# Reshaping a nanobody against a DUF721 domain-containing protein

The surface this nanobody covers on its target, a DUF721 domain-containing protein from an Acidimicrobiales bacterium, comprises a helical face bearing a tryptophan, a neighbouring strand with backbone available for pairing, and an arginine-rich stretch near the N-terminus. All structures and binding outcomes here are computed predictions, not measurements.

Target sequence: MTRRRQPYDGPKRIQGGVERVMKHLHAPKVDVVQALFADWEGCVGELIAAHSRPVGVADGTLSIEVDEAAWASELAWMSGELIERISTRLDTNEINEISVKLTR

Starting nanobody: QVQLVESGGGLVQAGGSLRLSCAASGRTSGIDEMGWFRQAPGKEREFVAVVFWDDGSADYAHSVKGRFTISRDNAKNTVYLQMNSLKPEDTAVYYCAVLFLVNGEMSNPYWGQGTQVTVSS

Modelled complex:
């Protein structure tokens, strides 16, 4: 638990949390929760998936549990980037915030 | 909510130094870490440095390590960035930010308004 930030230049796309379009005009609704749980690693990548898991989505907030405090910090700082990755992969605009909880 | 007020920006010649300050007021209970990010014109905002509130340990972006030092004063809820050996590439708006950890839950970042740093060649 000694270091909480990565030596690489951390989140580079923190500027401007995503202003989400509330509606996809003609896209069929996707069960975002099912898709996210079924392919968490595909959504966030192998490294993040090895240290985290999705808990659920409520009121536009994706709740994530992590196994180390350093990962809680990292995911919080890159929350905008994570939202963009997940939204693009699942073709959804239903996730607008991330909540990160440390579990032991 | 928390208010973050940055100060200390300005114009300085290459090789010079500046010290940025950021004071947190309002909500200050539960600060986990505070840090600095910067955004140059036409570029994405990038990480500069962070200090952890419990033990004062710090991390830095590779591009500033050895030249910048982040520190904190818990009594004043203030974070500082000492910037030495400044280069024109360090020119940017510098933003203070904070994360709170309350009941095991890490907050989204809260951002200051930014302070301009300009390094002339």
């Amino acid at each position: 638990m000694t270091r909480r930030r990565q030596p690489y230049d951390g989140p580079k796309r923190i500027q401007g949390g995503v202003e989400r379009v509330m509606k996809h005009l003609h896209a069929p609704k996707v069960d975002v929760v099912q898709a996210l749980f079924a392919d968490w690693e595909g959504c966030v990548g192998e490294l993040i998936a090895a240290h985290s898991r999705p808990v659920g989505v409520a009121d536009g907030t994706l709740s994530i549990e992590v196994d180390e405090a350093a990962w809680a910090s990292e995911l919080a700082w890159m929350s905008g980037e994570l939202i963009e990755r997940i939204s693009t992969r699942l073709d959804t605009n239903e996730i607008n915030e991330i909540s990160v909880k440390l579990t032991r | 909510q928390v208010q973050l007020v940055e100060s200390g920006g300005g114009l300085v010649q290459a090789g010079g130094s500046l010290r940025l300050s950021c004071a947190a007021s309002g909500r200050t209970s539960g600060i986990d870490e505070m840090g600095w990010f910067r955004q140059a014109p036409g570029k994405e905002r990038e990480f500069v440095a962070v200090v952890f509130w419990d033990d004062g340990s710090a991390d830095y972006a590779h591009s500033v390590k050895g030249r910048f030092t982040i520190s904190r004063d818990n009594a004043k809820n203030t974070v500082y960035l000492q910037m030495n050996s400044l280069k024109p590439e360090d020119t940017a708006v510098y933003y203070c930010a904070v994360l709170f950890l309350v009941n095991g839950e890490m907050s989204n970042p809260y951002w200051g308004q930014g302070t301009q740093v300009t390094v002339s060649s």

Numbering runs sequentially along each chain and follows no antibody scheme. In the starting model, binder residues Glu33, Phe37, Ala97, Leu99, Pro109 and Trp111 gather around target Trp77. In CDR3, binder Gly104 and Met106 make backbone hydrogen bonds to target Leu102 and Val100, respectively, while CDR2 lies against target Arg4 and Arg5. Each trial is built on, and compared with, the best design so far, called the reference.

## 1. L99T

Introduced into the starting nanobody, L99T is predicted to impair binding severely. Binder Leu99, in CDR3, rests against target Ala76 and Trp77, and with threonine there is no reliable model of the complex. The shorter, more polar side chain probably cannot cover this hydrophobic patch.

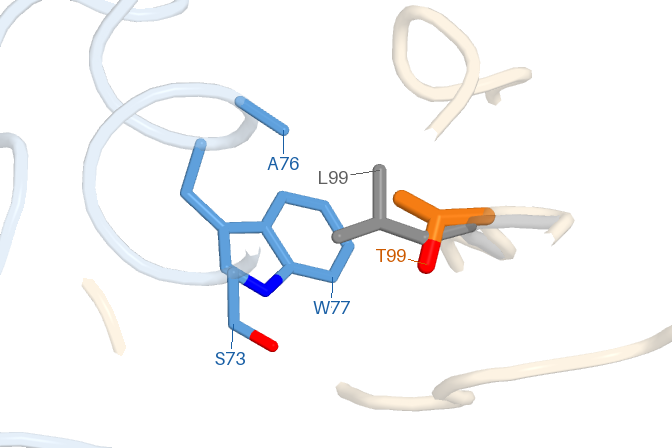
L99T overlaid on the reference pose near target Ser73, Ala76 and Trp77, with the old side chain gray, the new one orange and target residues blue. Here and below, any dashes link polar atoms that lie close in one sampled model; some don't hold up in repeat predictions, and the text doesn't count them.

## 2. L99R

The L99R variant is expected to bind far less tightly than the reference, and it too finds no dependable placement. Arginine has length to spare, but would bring a charge to where leucine meets target Ala76 and Trp77. Reach alone seems insufficient here.

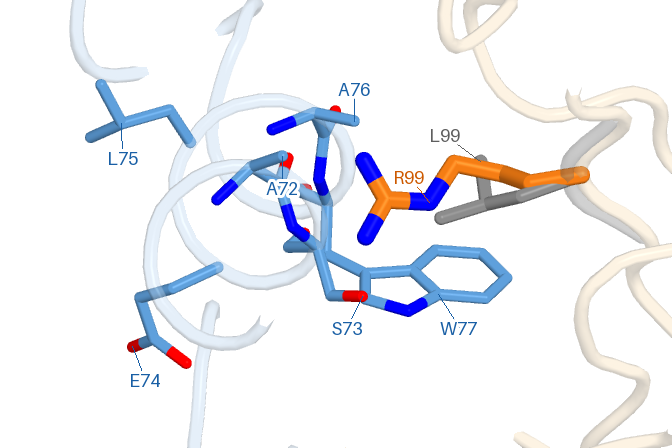
L99R overlaid on the reference pose, with target residues Ala72 through Trp77.

## 3. G104D

Predicted affinity increases with G104D. Binder Gly104 holds target Leu102 through a backbone hydrogen bond; aspartate keeps that bond and adds packing against the same leucine. The binder also shifts, and its Val50 and Asp59 leave target Arg5. The gain may come from the added contact or from a less flexible CDR3. This variant becomes the reference.

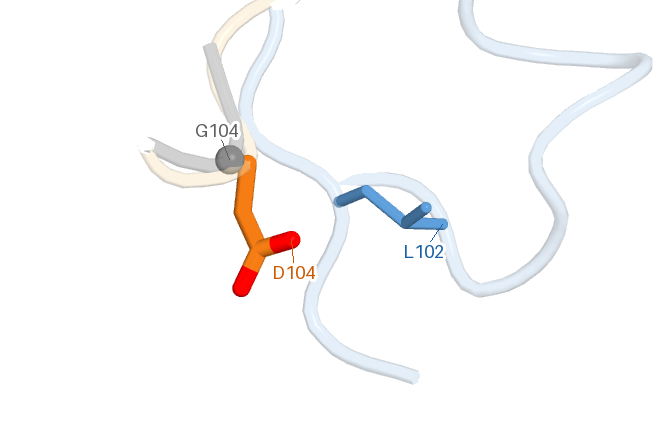
G104D beside target Leu102.

## 4. E105A and M106L

With E105A and M106L together, modelled binding improves. At binder position 105, glutamate's hydrogen bond to target Ser99 gives way to alanine lying against Lys101. Binder Leu106 retains methionine's backbone bond to target Val100 and its contacts with Ala72 and Ser73, and also reaches Ala76.

The pose adjusts, and binder Asp104 loses its backbone bond to target Leu102. Branched leucine may fit the helix's small side chains better than methionine, but the two replacements' contributions cannot be separated. Both are carried forward.

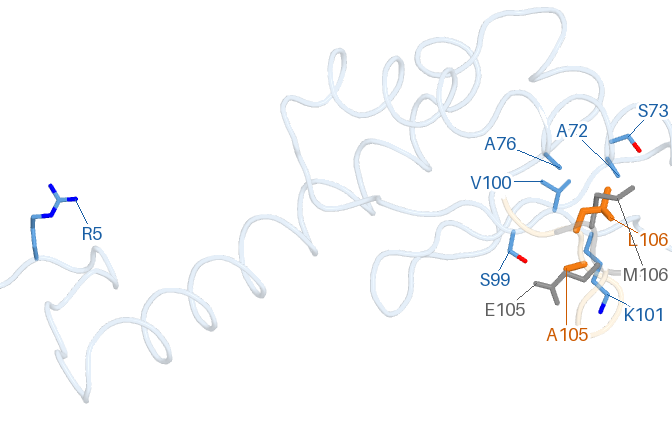
E105A and M106L among target Arg5, Ala72, Ser73, Ala76 and Ser99 through Lys101.

## 5. E33L

Placed in the new reference, E33L sharply weakens predicted binding. Binder Glu33, in CDR1, hydrogen-bonds to target Ser73 and Trp77 while lying against the tryptophan. The leucine variant cannot be placed with confidence, plausibly because its hydrocarbon side chain can make neither bond.

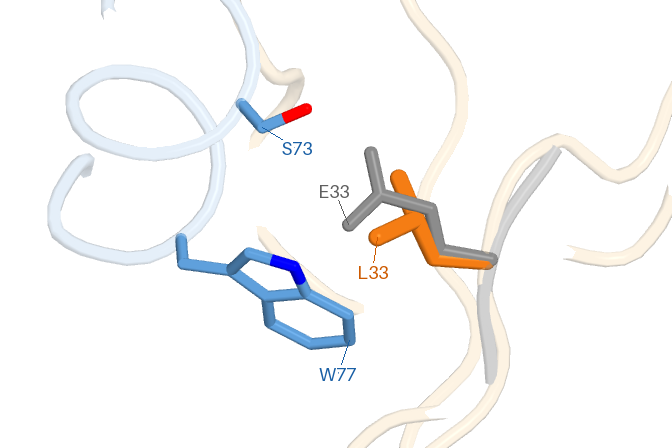
E33L overlaid on the reference pose near target Ser73 and Trp77.

## 6. V98N and D104E

The variant carrying V98N and D104E is computed to bind much more weakly, and has no settled pose. In the reference, binder Val98 only grazes target Trp77, and Asp104 only brushes target Val100 through Leu102, so direct contacts do not explain the loss. An effect on CDR3's shape is possible, from either replacement.

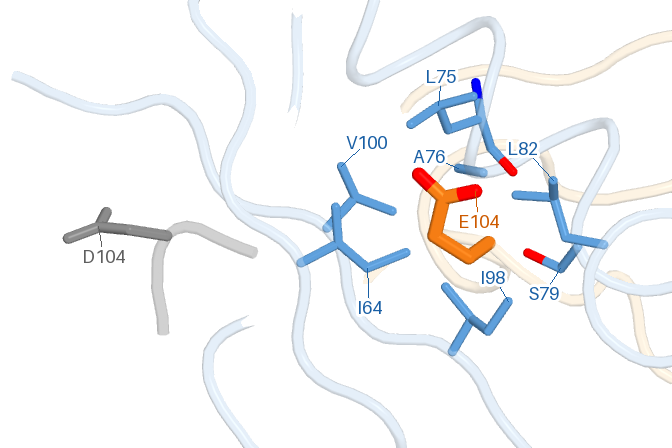
D104E overlaid on the reference pose, with target residues including Ala76, Ser79, Ile98 and Val100.

## 7. L106E

Modelled affinity falls steeply after L106E. Binder Leu106 links two parts of the target, its side chain on Ala72, Ser73 and Ala76 and its backbone paired with Val100. Glutamate yields no convincing complex, probably because burying a carboxylate against this largely nonpolar surface is costly.

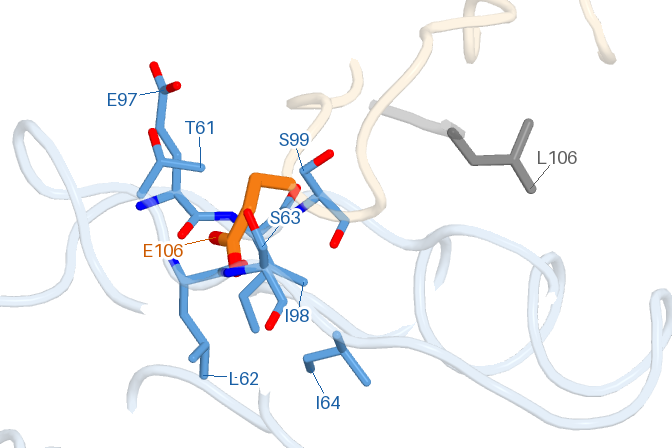
L106E overlaid on the reference pose, with target Thr61 through Ile64 and Glu97 through Ser99.

## 8. A105R and L106R

With A105R and L106R, predicted binding deteriorates greatly and the binder's position becomes uncertain. The first arginine replaces an alanine beside target Lys101, where like charges could repel. The second replaces the leucine that covers the target helix. Either could be responsible, although trial 7 already suggests that charge suits position 106 poorly.

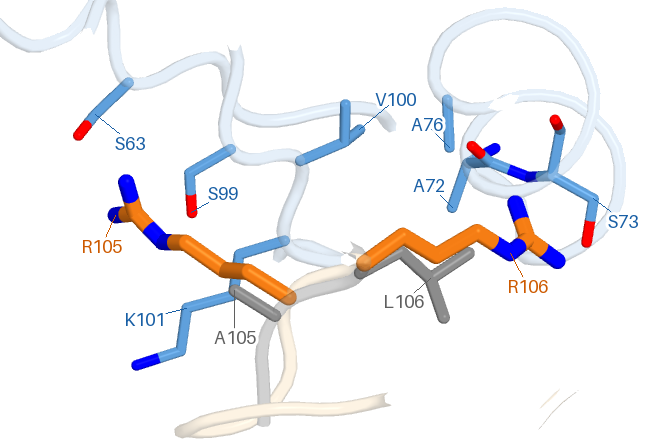
A105R and L106R overlaid on the reference pose, with target residues including Ala72, Ala76, Val100 and Lys101.

## 9. S107E

The S107E replacement leaves predicted binding essentially unaltered. Serine and glutamate at this CDR3 position both merely skim target Ala76 and Ile98, so the new charge can presumably remain in solvent. Binder Pro109 loses its packing against target Ala76 without an evident net cost. The reference keeps Ser107.

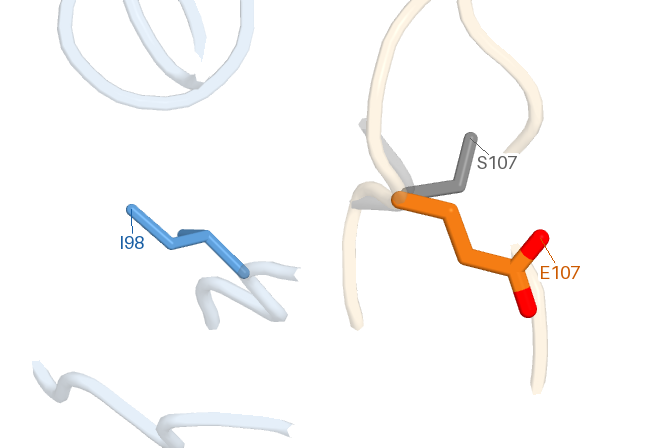
S107E beside target Ile98.

## 10. G35L

The G35L variant is predicted to bind far less tightly. Binder Gly35, in CDR1, makes only glancing contact with target Trp77, and leucine here leaves no trustworthy pose. The absence of a side chain may be what gives the indole ring, or the binder residues around it, enough room.

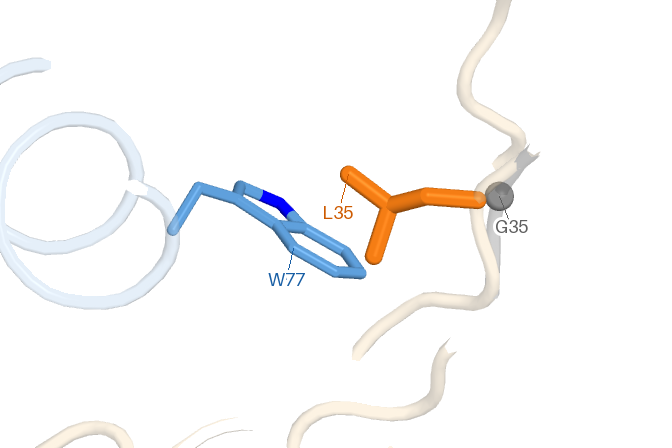
G35L overlaid on the reference pose beside target Trp77.

## 11. L106I

Computed affinity decreases with L106I, though less drastically than with glutamate. Isoleucine preserves the backbone bond to target Val100 and the contact with Ala76, but gives up Ala72 and Ser73. The binder moves, and its Pro109 comes off target Ala76. Since the two side chains are isomers, shape is the likely cause: branching next to the backbone seems to cover less of the helix. Leu106 stays.

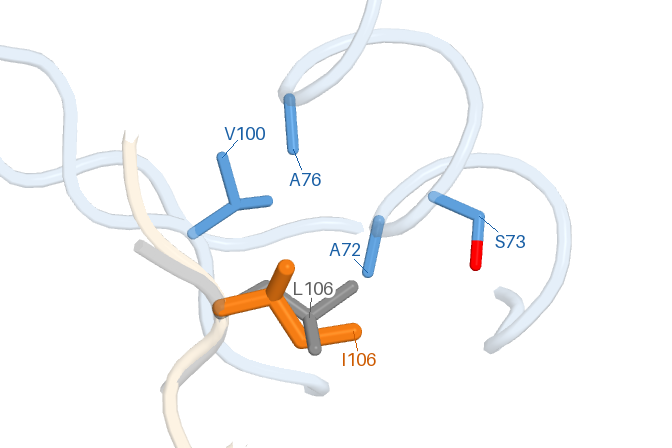
L106I with target Ala72, Ser73, Ala76 and Val100.

## 12. G35M

For G35M, modelled binding deteriorates severely, and no well-defined complex emerges. Methionine is more flexible than leucine, yet it is no better accommodated where binder Gly35 borders target Trp77. Both results point to a lack of space for a large side chain.

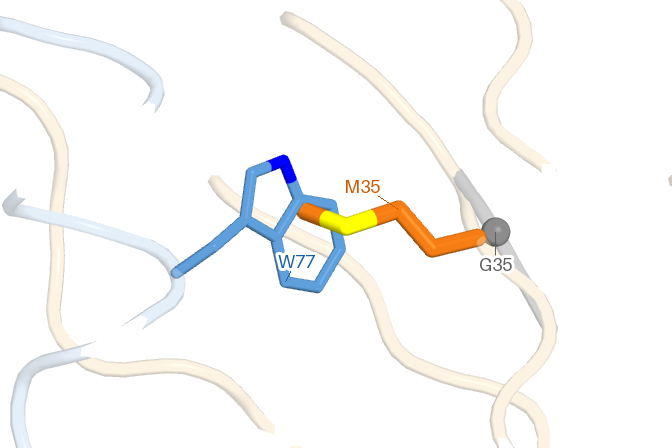
G35M overlaid on the reference pose beside target Trp77.

## 13. L99W and P109L

Together, L99W and P109L are expected to impair binding heavily. Binder Leu99 and Pro109 both sit against target Ala76 and Trp77, and the double variant has no reliable placement. Tryptophan may overfill the site, while removing proline may loosen CDR3; this trial cannot distinguish the two.

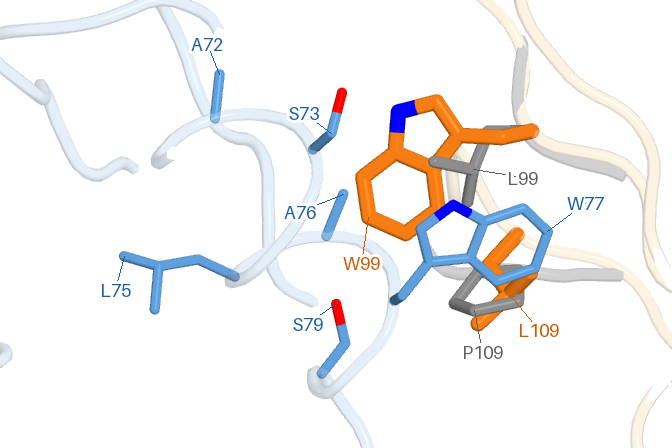
L99W and P109L overlaid on the reference pose, with target residues including Ser73, Ala76, Trp77 and Ser79.

## 14. V50T

The V50T variant is modelled as binding much less tightly. In the current reference, binder Val50 of CDR2 contacts target Trp77. Threonine does too, but the pose changes and binder Ala105 loses its packing against target Lys101. Exchanging a methyl for a hydroxyl beside the indole may bury an unsatisfied polar group, though the contacts alone hardly account for so large a drop.

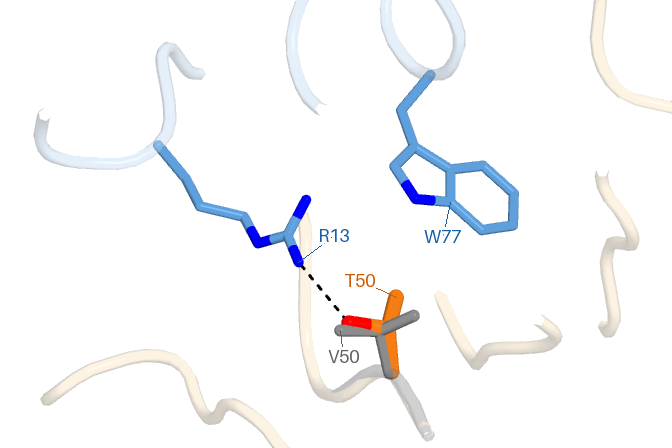
V50T with target Arg13 and Trp77, the earlier binder superimposed on the new pose.

## 15. S107G

Predicted affinity rises following S107G. Like serine, glycine only just reaches target Ala76 and Ile98, so the contacts offer no explanation. Glycine permits backbone angles that are difficult for serine or glutamate, which might ease the loop next to binder Leu106. This variant becomes the reference.

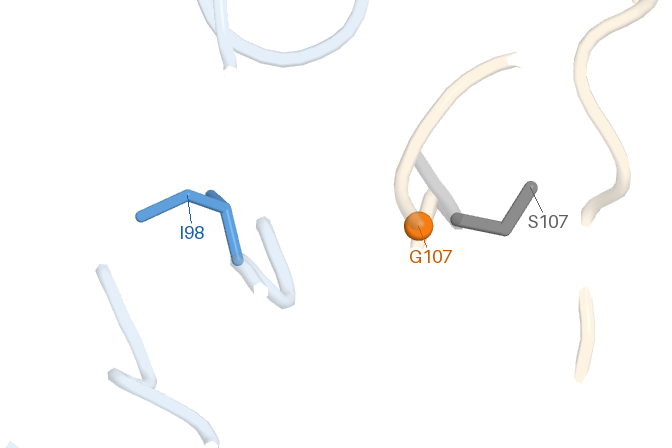
S107G near target Ile98, the earlier binder superimposed on the new pose.

## 16. F52Y and P109F

With F52Y and P109F, computed binding worsens greatly, leaving the pose unresolved. In the reference, binder Phe52 of CDR2 lies against target Arg4, and binder Pro109 against target Ala76 and Trp77. Tyrosine adds only a hydroxyl, whereas phenylalanine at 109 adds bulk and removes a backbone constraint. The latter looks more disruptive, but neither is tested alone.

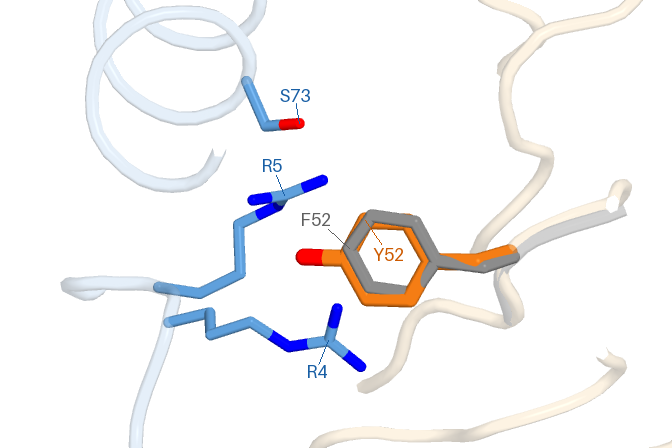
F52Y overlaid on the reference pose near target Arg4, Arg5 and Ser73.

## 17. S57F

Added to the reference, S57F makes no appreciable difference to predicted binding. Binder Ser57, in CDR2, has no consistent partner, while phenylalanine leans on target Arg3. A contact with this possibly mobile end of the target may be worth little. The replacement is not kept.

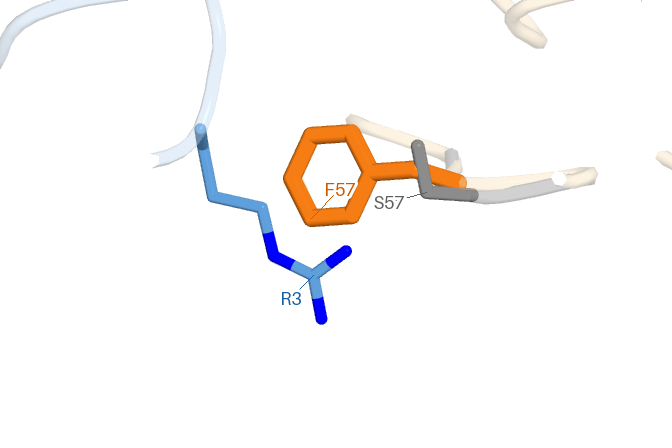
S57F beside target Arg3, the earlier binder superimposed on the new pose.

## 18. L99A and A105R

The variant combining L99A and A105R is predicted to bind far more weakly, with no credible pose. Alanine removes most of the binder side chain that covers target Ala76 and Trp77. Binder Ala105 by now only brushes target Ser99 through Lys101, but arginine there could repel the lysine. The single replacements of Leu99 make its loss a likely contributor, without clearing A105R.

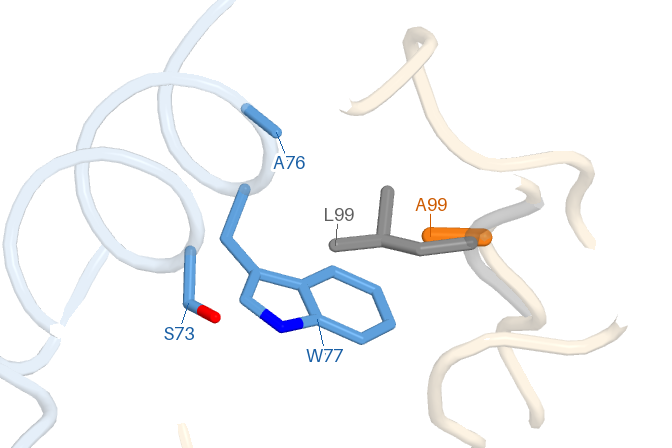
L99A overlaid on the reference pose near target Ser73, Ala76 and Trp77.

## 19. E33T

Expected affinity drops sharply with E33T. In a shifted pose, binder Thr33 still touches target Trp77, but glutamate's hydrogen bonds to Ser73 and Trp77 are gone. Taken with E33L, this suggests that the position needs hydrogen-bond acceptors on a side chain long enough to reach both partners.

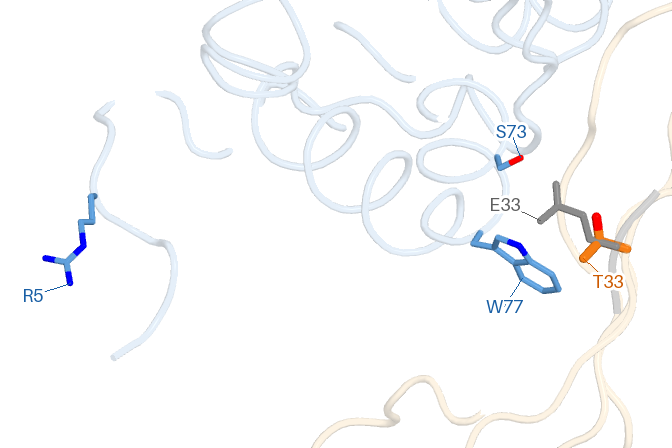
E33T with target Arg5, Ser73 and Trp77.

## The final design and what the target wants

The best design is the one from trial 15. It carries G104D, E105A, M106L and S107G, and is predicted to bind far better than the starting nanobody, with a confidently modelled interface.

Final sequence: QVQLVESGGGLVQAGGSLRLSCAASGRTSGIDEMGWFRQAPGKEREFVAVVFWDDGSADYAHSVKGRFTISRDNAKNTVYLQMNSLKPEDTAVYYCAVLFLVNDALGNPYWGQGTQVTVSS

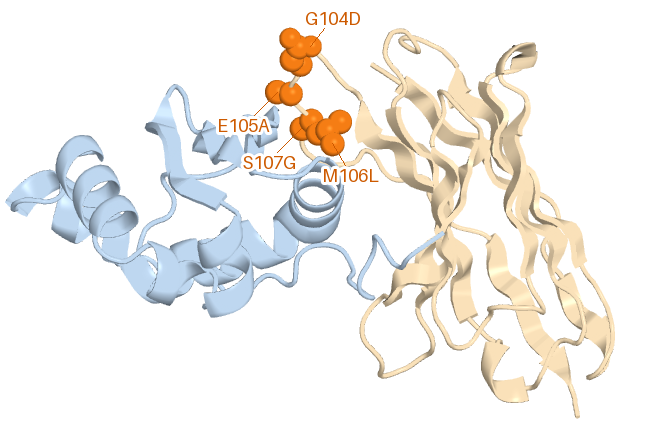
The final complex, with the target pale blue, the binder pale orange and side chains that differ from the start as orange spheres.

The predictions favor a close-fitting, mostly nonpolar pocket for target Trp77, formed by binder Phe37, Val50, Ala97, Leu99 and Pro109. They favor glycine at binder position 35, apparently for space, and glutamate at 33 to hydrogen-bond with target Ser73 and Trp77. At binder position 106, leucine does best among the residues tried, covering target Ala72 and Ala76 while its backbone pairs with Val100. Binder Asn108 also holds the strand, contacting target Glu97 and bonding to the backbone of Ile98, and binder Phe52 meets target Arg4.

All the predicted gains come from binder positions 104 to 107, where the favored run is aspartate, alanine, leucine and glycine. The models argue against charge or branching near the backbone at 106, bulk at 35, a hydroxyl at 50, polar or charged replacements of Leu99, and giving up the hydrogen bonds of Glu33.